Mutating a minibinder against an Actinomycetes transcriptional regulator

The target is a transcriptional regulator family protein from Actinomycetes.

Target sequence: MHLEGRLADRDSWTADRCSVDRALSVIGTRTAMLVLREAAYGAHRFDEFARRVGVTDAVMAARLRQLTDDGLLRREPYREPGQRTRFEYHLTDMGRDVLPALLALMQWGDRYLTGEDGPPLRVTHMDCGAPVTAKVTCARGHEVPSDEISVRRSPRRVTPDATP

Starting binder sequence: GELSVDEIVKIIKDKLINIMISGDPKEKEKAVKEFFKEYASPELLKEFFKLAEKIPNLNAKEFEKLSNEFLKKAKEALEKQKANQ

The two are predicted to dock like this:
Amino acid sequence: MHLEGRLADRDSWTADRCSVDRALSVIGTRTAMLVLREAAYGAHRFDEFARRVGVTDAVMAARLRQLTDDGLLRREPYREPGQRTRFEYHLTDMGRDVLPALLALMQWGDRYLTGEDGPPLRVTHMDCGAPVTAKVTCARGHEVPSDEISVRRSPRRVTPDATP
Amino acid sequence: GELSVDEIVKIIKDKLINIMISGDPKEKEKAVKEFFKEYASPELLKEFFKLAEKIPNLNAKEFEKLSNEFLKKAKEALEKQKANQ
């Protein structure tokens, strides 16, 4: 990545209000990302999340609260006939929109961290059967390597900046 | 039917977990009161709500410690109650 324009001297500015940092405040723990993974795999109940992620009930309860409060999950009562009320947790649109980043992390982990065991899962397109890959593309459809990415400050908006 | 002590303790644990997740000390309060009236005691209910008021401000480690202490006390009290039947 190449820092350009006002960003060219990294020591002259701070990364406050950085969207990566904001994202990490929500999903920047191991447990948060693994809960989102299990929700994508069809988990809905607390006991499924706690067992599949492999954390204590206390850690899972705190994480499900945080993800629900932050709007990535919604908590809904569920009752089968003749059973006690339980709660289910479902991805919101906001939560589902993290899944491309999760797939990119899985692809990176499969390539560099599996060693002799190889990738544990096959992730394919349901229609054509081809492997799903995460790639960075520009708005014109080019695959863009990291050394071809320019980073500049956003242009001034017509609306006033709320921060002085 | 009738619930074992272990089943009652598990249901109480689930109620504490639901309060931790919701952040609401009064999560399903009416159902909680009815459950303790039928399967536990007024003394345990009082202690339950004392803990519940704290839960929204606990981190995971504090929640685990305080909930486990309460559940151990509840189990012992329920075992004694059943032995006196």

Every structure and binding outcome here is a computer prediction, not a measurement.

1. Is the I17→Y + A60→F mutant a gain or a loss against the starting binder, our initial template? Result: a large predicted loss. In the template, I17 on helix 1 rests against target F46 and D57, while A60 on helix 4 meets target A58 and V59. The mutant has no reliable bound arrangement. The aromatic rings may be too bulky for these sites, but their effects cannot be separated.

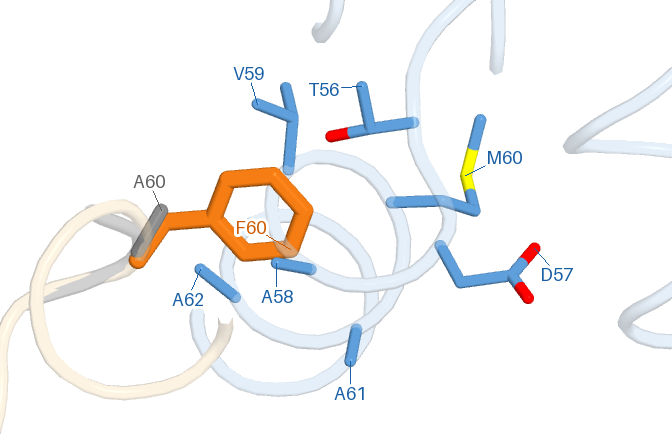
A60→F overlaid on the template's pose near target A58 and V59, with the old side chain gray, the new one orange and target residues blue. Here and below, any dashes link polar atoms that lie close in one sampled model; some don't hold up in repeat predictions, and the text doesn't count them.

2. Claim: K28→N binds better than the template. Agree or disagree? Result: agree, it is predicted to bind better, and it becomes the template. The binder's loop lysine only grazes target F87, and the asparagine makes no lasting contact, so the contacts do not explain the gain. Shedding a positive charge near an arginine-rich target surface is one possible reason.

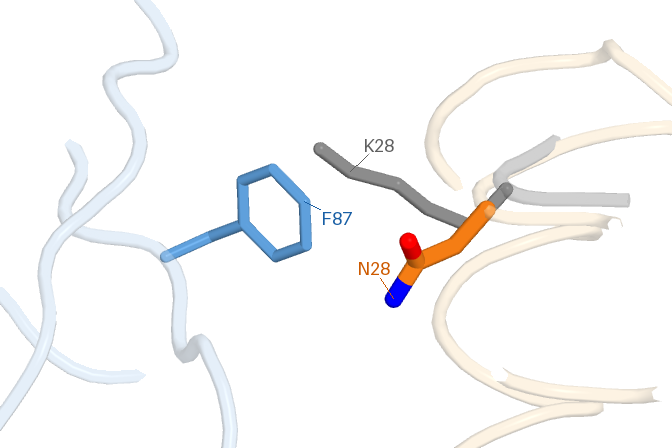
K28→N beside target F87.

3. Is I21→Y + F63→N an improvement over the template? Result: no, it is modelled as a long step backward. Binder I21, on helix 1, nestles among target F46, A61, L64 and Y89, and binder F63, on helix 4, lies against target A58. The mutant cannot be placed with confidence. Tyrosine may fit the hydrophobic pocket poorly, asparagine offers less nonpolar surface than phenylalanine, and either could be responsible.

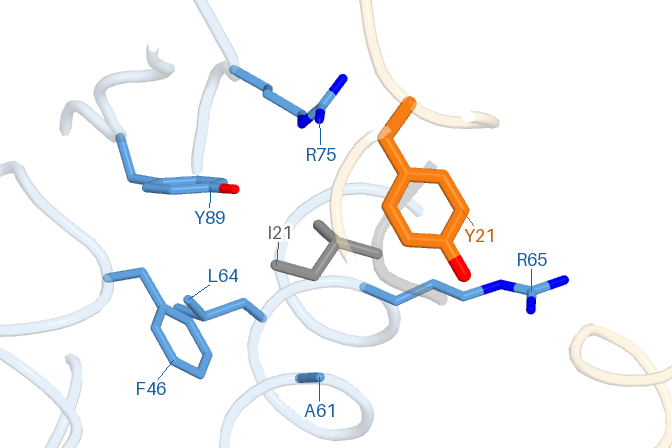
I21→Y overlaid on the template's pose, among target F46, A61, L64 and Y89.

4. Would you call E47→D a gain or a loss for binding? Result: seemingly neither; the prediction is a wash, and the template keeps E47. Neither side chain at this helix 3 position holds a contact with the target. Shortening it while keeping its charge presumably changes little at the interface.

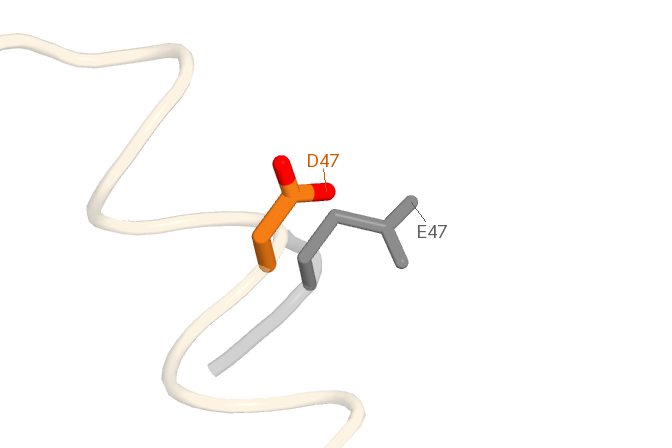
E47→D on the binder, with no target residue near enough to draw.

5. Claim: I21→Y + E64→N is a better binder than the template. Agree or disagree? Result: disagree; it is expected to bind far worse. The template's I21 occupies the hydrophobic pocket and its E64, on helix 4, leans on target A58, but the mutant finds no convincing fit. Tyrosine at 21 is shared with mutant 3, which makes it the likelier cause, although it is not tested alone.

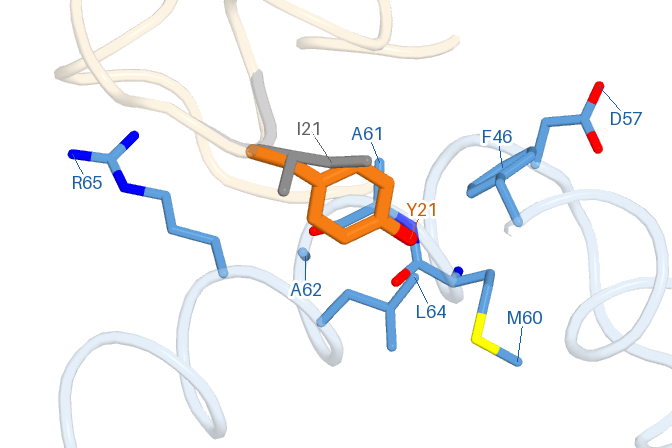
I21→Y superimposed on the template's pose, with target F46, A61, L64 and R65.

6. Does N18→A + I21→E improve on the template? Result: no, predicted binding falls sharply. On helix 1, binder N18 touches target F87 while I21 fills the pocket. The mutant's position on the target is uncertain. Alanine may be too short to reach F87, and burying a glutamate among nonpolar side chains is usually costly because its charge must give up water.

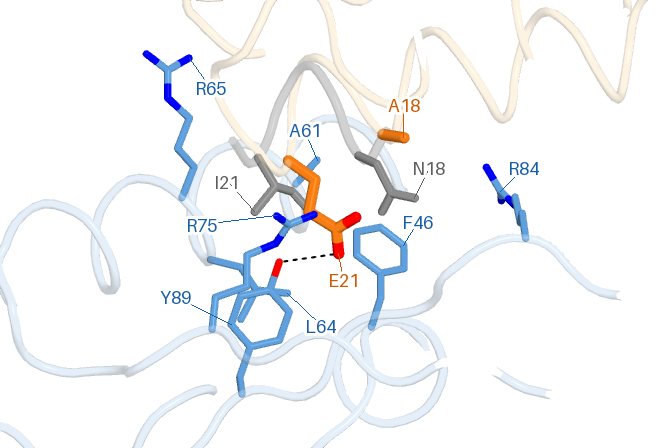
N18→A + I21→E, with target F46, A61, L64, R75 and Y89.

7. Is I11→E + M20→F a gain or a loss, in your view? Result: a heavy computed loss. Both positions lie on binder helix 1, where I11 contacts target R84 and M20 covers target A61 and A62. No dependable complex emerges for the mutant. A rigid ring might not settle where flexible methionine does, but this pair alone cannot tell us which mutation hurts.

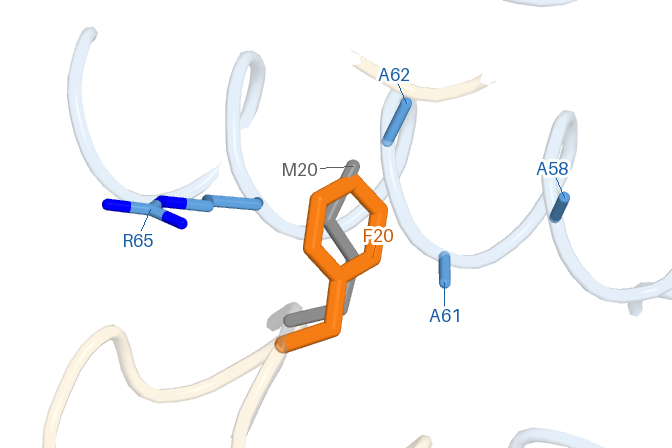
M20→F near target A58, A61, A62 and R65.

8. Claim: I21→D + A60→M outperforms the template. Agree or disagree? Result: disagree; modelled binding is far worse. The mutant has no trustworthy placement, so only the old contacts can guide us. Aspartate would bring a charge into the nonpolar pocket that binder I21 fills, and methionine could crowd target A58 and V59, where the small binder A60 sits.

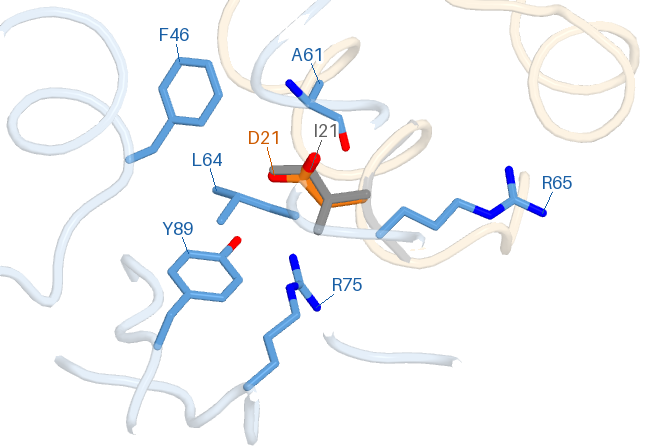
I21→D overlaid on the template's pose, among target F46, A61, L64 and Y89.

9. Is A31→E an improvement over the template? Result: yes, a large predicted improvement, and E31 joins N28 in the template. The alanine on binder helix 2 has no stable contact with the target. Glutamate reaches across to form a salt bridge with target R79, lie against R84 and hydrogen-bond to both the backbone and side chain of T85. A longer, acidic side chain appears well matched to this positively charged loop.

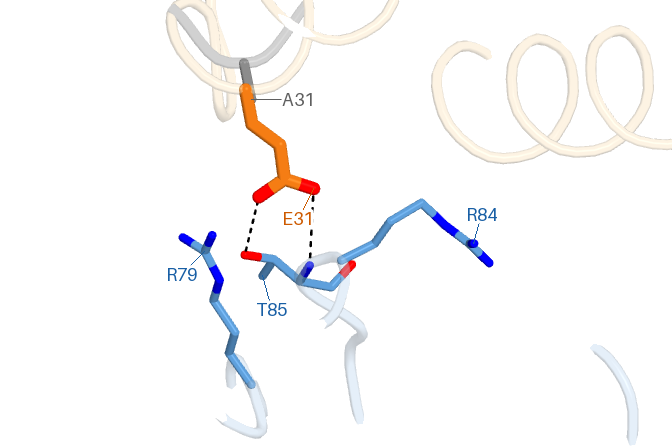
A31→E with target R79, R84 and T85.

10. Would you expect a gain or a loss from E31→Y? Result: a large loss in predicted binding. Tyrosine only brushes target R84, and the salt bridge to target R79 and the hydrogen bonds to T85 disappear. Since alanine and tyrosine both trail glutamate, the benefit probably comes from the carboxylate more than from filling space.

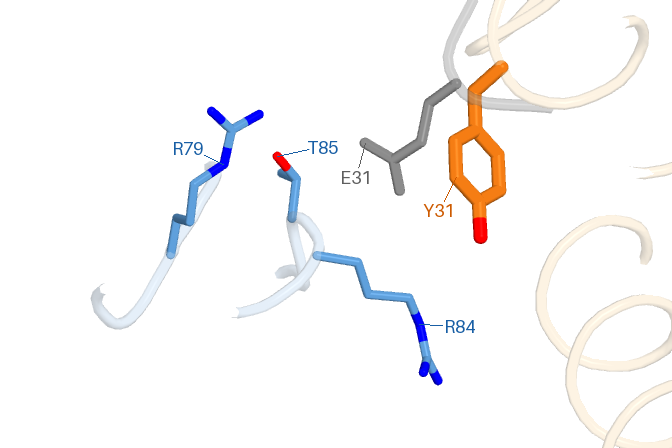
E31→Y with target R79, R84 and T85.

11. Claim: I11→E + E43→P binds better than the template. Agree or disagree? Result: agree, computed binding improves, and both mutations enter the template. Binder E11 keeps isoleucine's packing against target R84 and adds a salt bridge to it, although binder K15 now brings a like charge near that arginine. Position 43, on helix 3, has no persistent target contact before or after. The salt bridge is a plausible cause, but the proline may contribute. This also casts suspicion on M20→F in mutant 7, though the template has since changed.

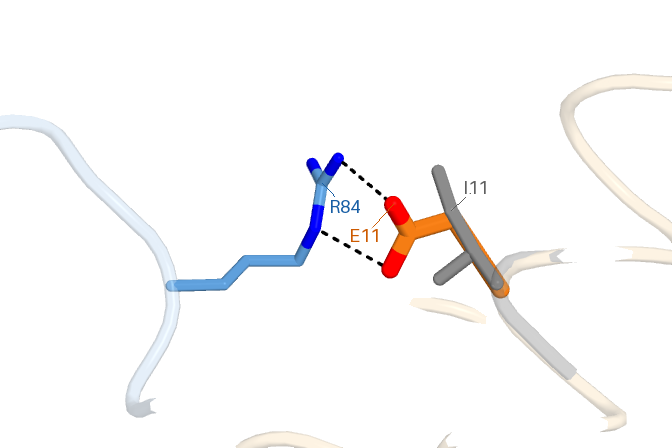
I11→E beside target R84.

12. Does G23→Y improve binding over the template? Result: no, it is a major predicted setback. The binder's loop glycine scarcely reaches target R65. Tyrosine does pack against that arginine, but binder A60 loses its contact with target V59. The ring may shift the binder, or the loop may need glycine's backbone freedom. An added contact can come at a price elsewhere.

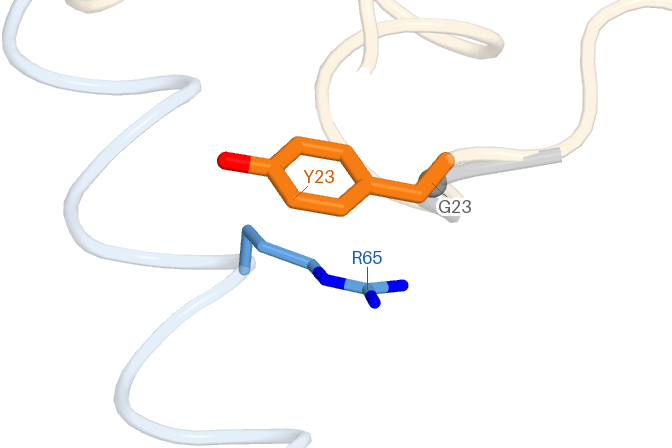
G23→Y beside target R65.

13. Is S22→R a gain or a loss for binding? Result: a steep modelled loss. The serine on binder helix 1 makes only glancing contact with target R75, whereas arginine sets a second positive charge beside it. Binder M20 also loses a backbone hydrogen bond to target R65, and binder E27 comes away from target F87. Repulsion plausibly loosens this whole stretch of the interface.

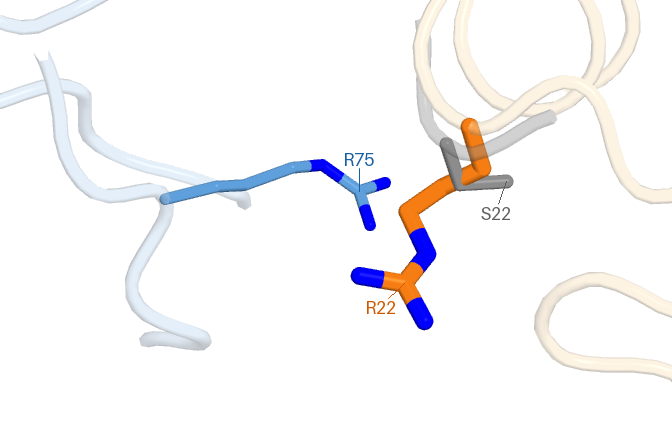
S22→R beside target R75.

14. Claim: E27→R is a better binder than the template. Agree or disagree? Result: disagree; it is predicted to bind much worse. From its binder loop, E27 forms a salt bridge with target R75 and rests on target F87. With arginine there, no clear binding mode emerges. The charge reversal probably turns an attraction into a repulsion.

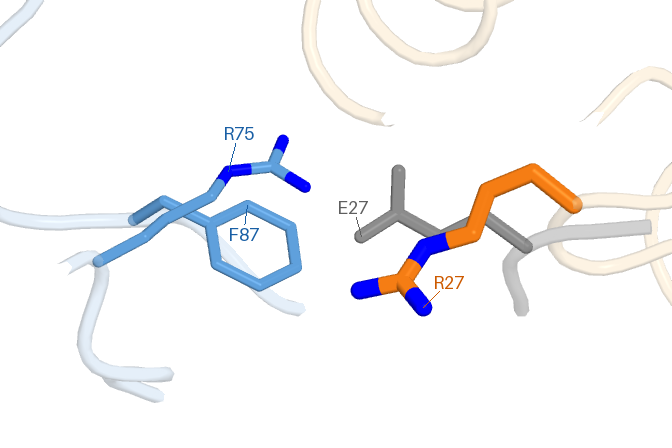
E27→R with target R75 and F87.

15. Is I17→R an improvement over the template? Result: no, the prediction is a big step backward. Binder I17 packs against target F46 and D57, and the mutant cannot be reliably positioned. Arginine could in principle pair with D57, but both this mutant and the one carrying tyrosine here fare badly, suggesting that the site prefers a compact hydrophobic side chain.

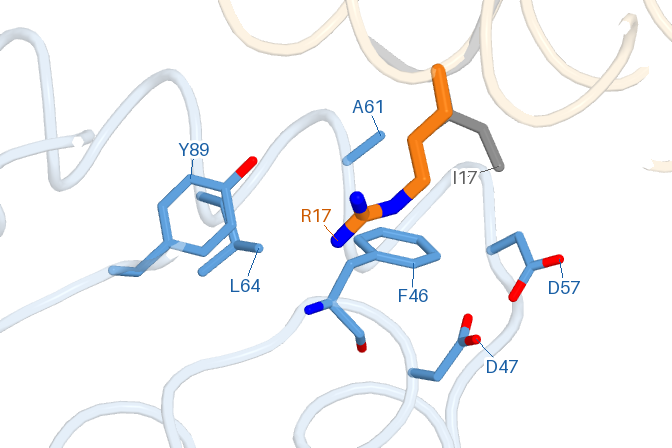
I17→R overlaid on the template's pose, near target F46, D47 and D57.

16. Would you call I21→K + N28→T a gain or a loss? Result: a large predicted loss. Lysine still touches target F46 and A61 but gives up isoleucine's contacts with L64, R65 and Y89. Threonine lacks the faint contacts of binder N28 with target T85 and F87. Elsewhere, binder A60 gains packing against target A58, while binder E11, K13 and N18 lose theirs against target R84, D57 and F87, respectively. A charge in the hydrophobic pocket is the likelier culprit, though the two mutations are not separated.

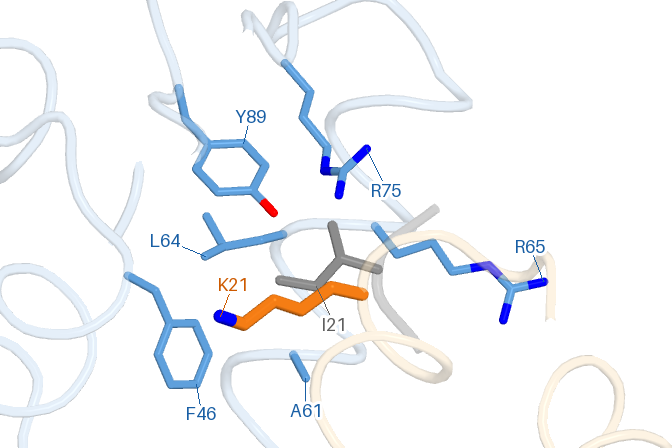
I21→K among target F46, A61, L64, R65 and Y89.

The best design overall is mutant 11, which carries I11→E + K28→N + A31→E + E43→P and is predicted to bind far better than the starting binder.

Final binder sequence: GELSVDEIVKEIKDKLINIMISGDPKENEKEVKEFFKEYASPPLLKEFFKLAEKIPNLNAKEFEKLSNEFLKKAKEALEKQKANQ

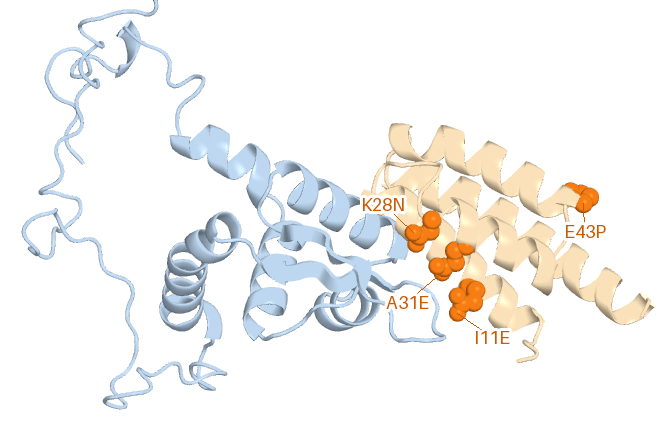
The final complex, with the target pale blue, the binder pale orange and side chains that differ from the start as orange spheres.

What does this target want from a binder? The predictions favor a hydrophobic center on binder helix 1: I17 against target F46, M20 over target A61 and A62, and I21 in the pocket lined by target F46, A61, L64 and Y89. On helix 4, binder A60, F63 and E64 cover target A58 and V59. Every mutant with a charged or aromatic residue at 17, 20 or 21 fares far worse, although only I17→R is tested alone.

Around that center, the predictions favor acidic side chains facing the target's arginines. Binder E27 pairs with R75, E11 pairs with R84, and E31, the clearest single gain, engages the R84 and T85 loop. Positive charge has a place opposite an acid, as with binder K13 and target D57, but is best avoided at binder positions 22 and 27, near target R75. The models also prefer asparagine to lysine at 28, and disfavor replacing G23 or E31 with a bulky tyrosine.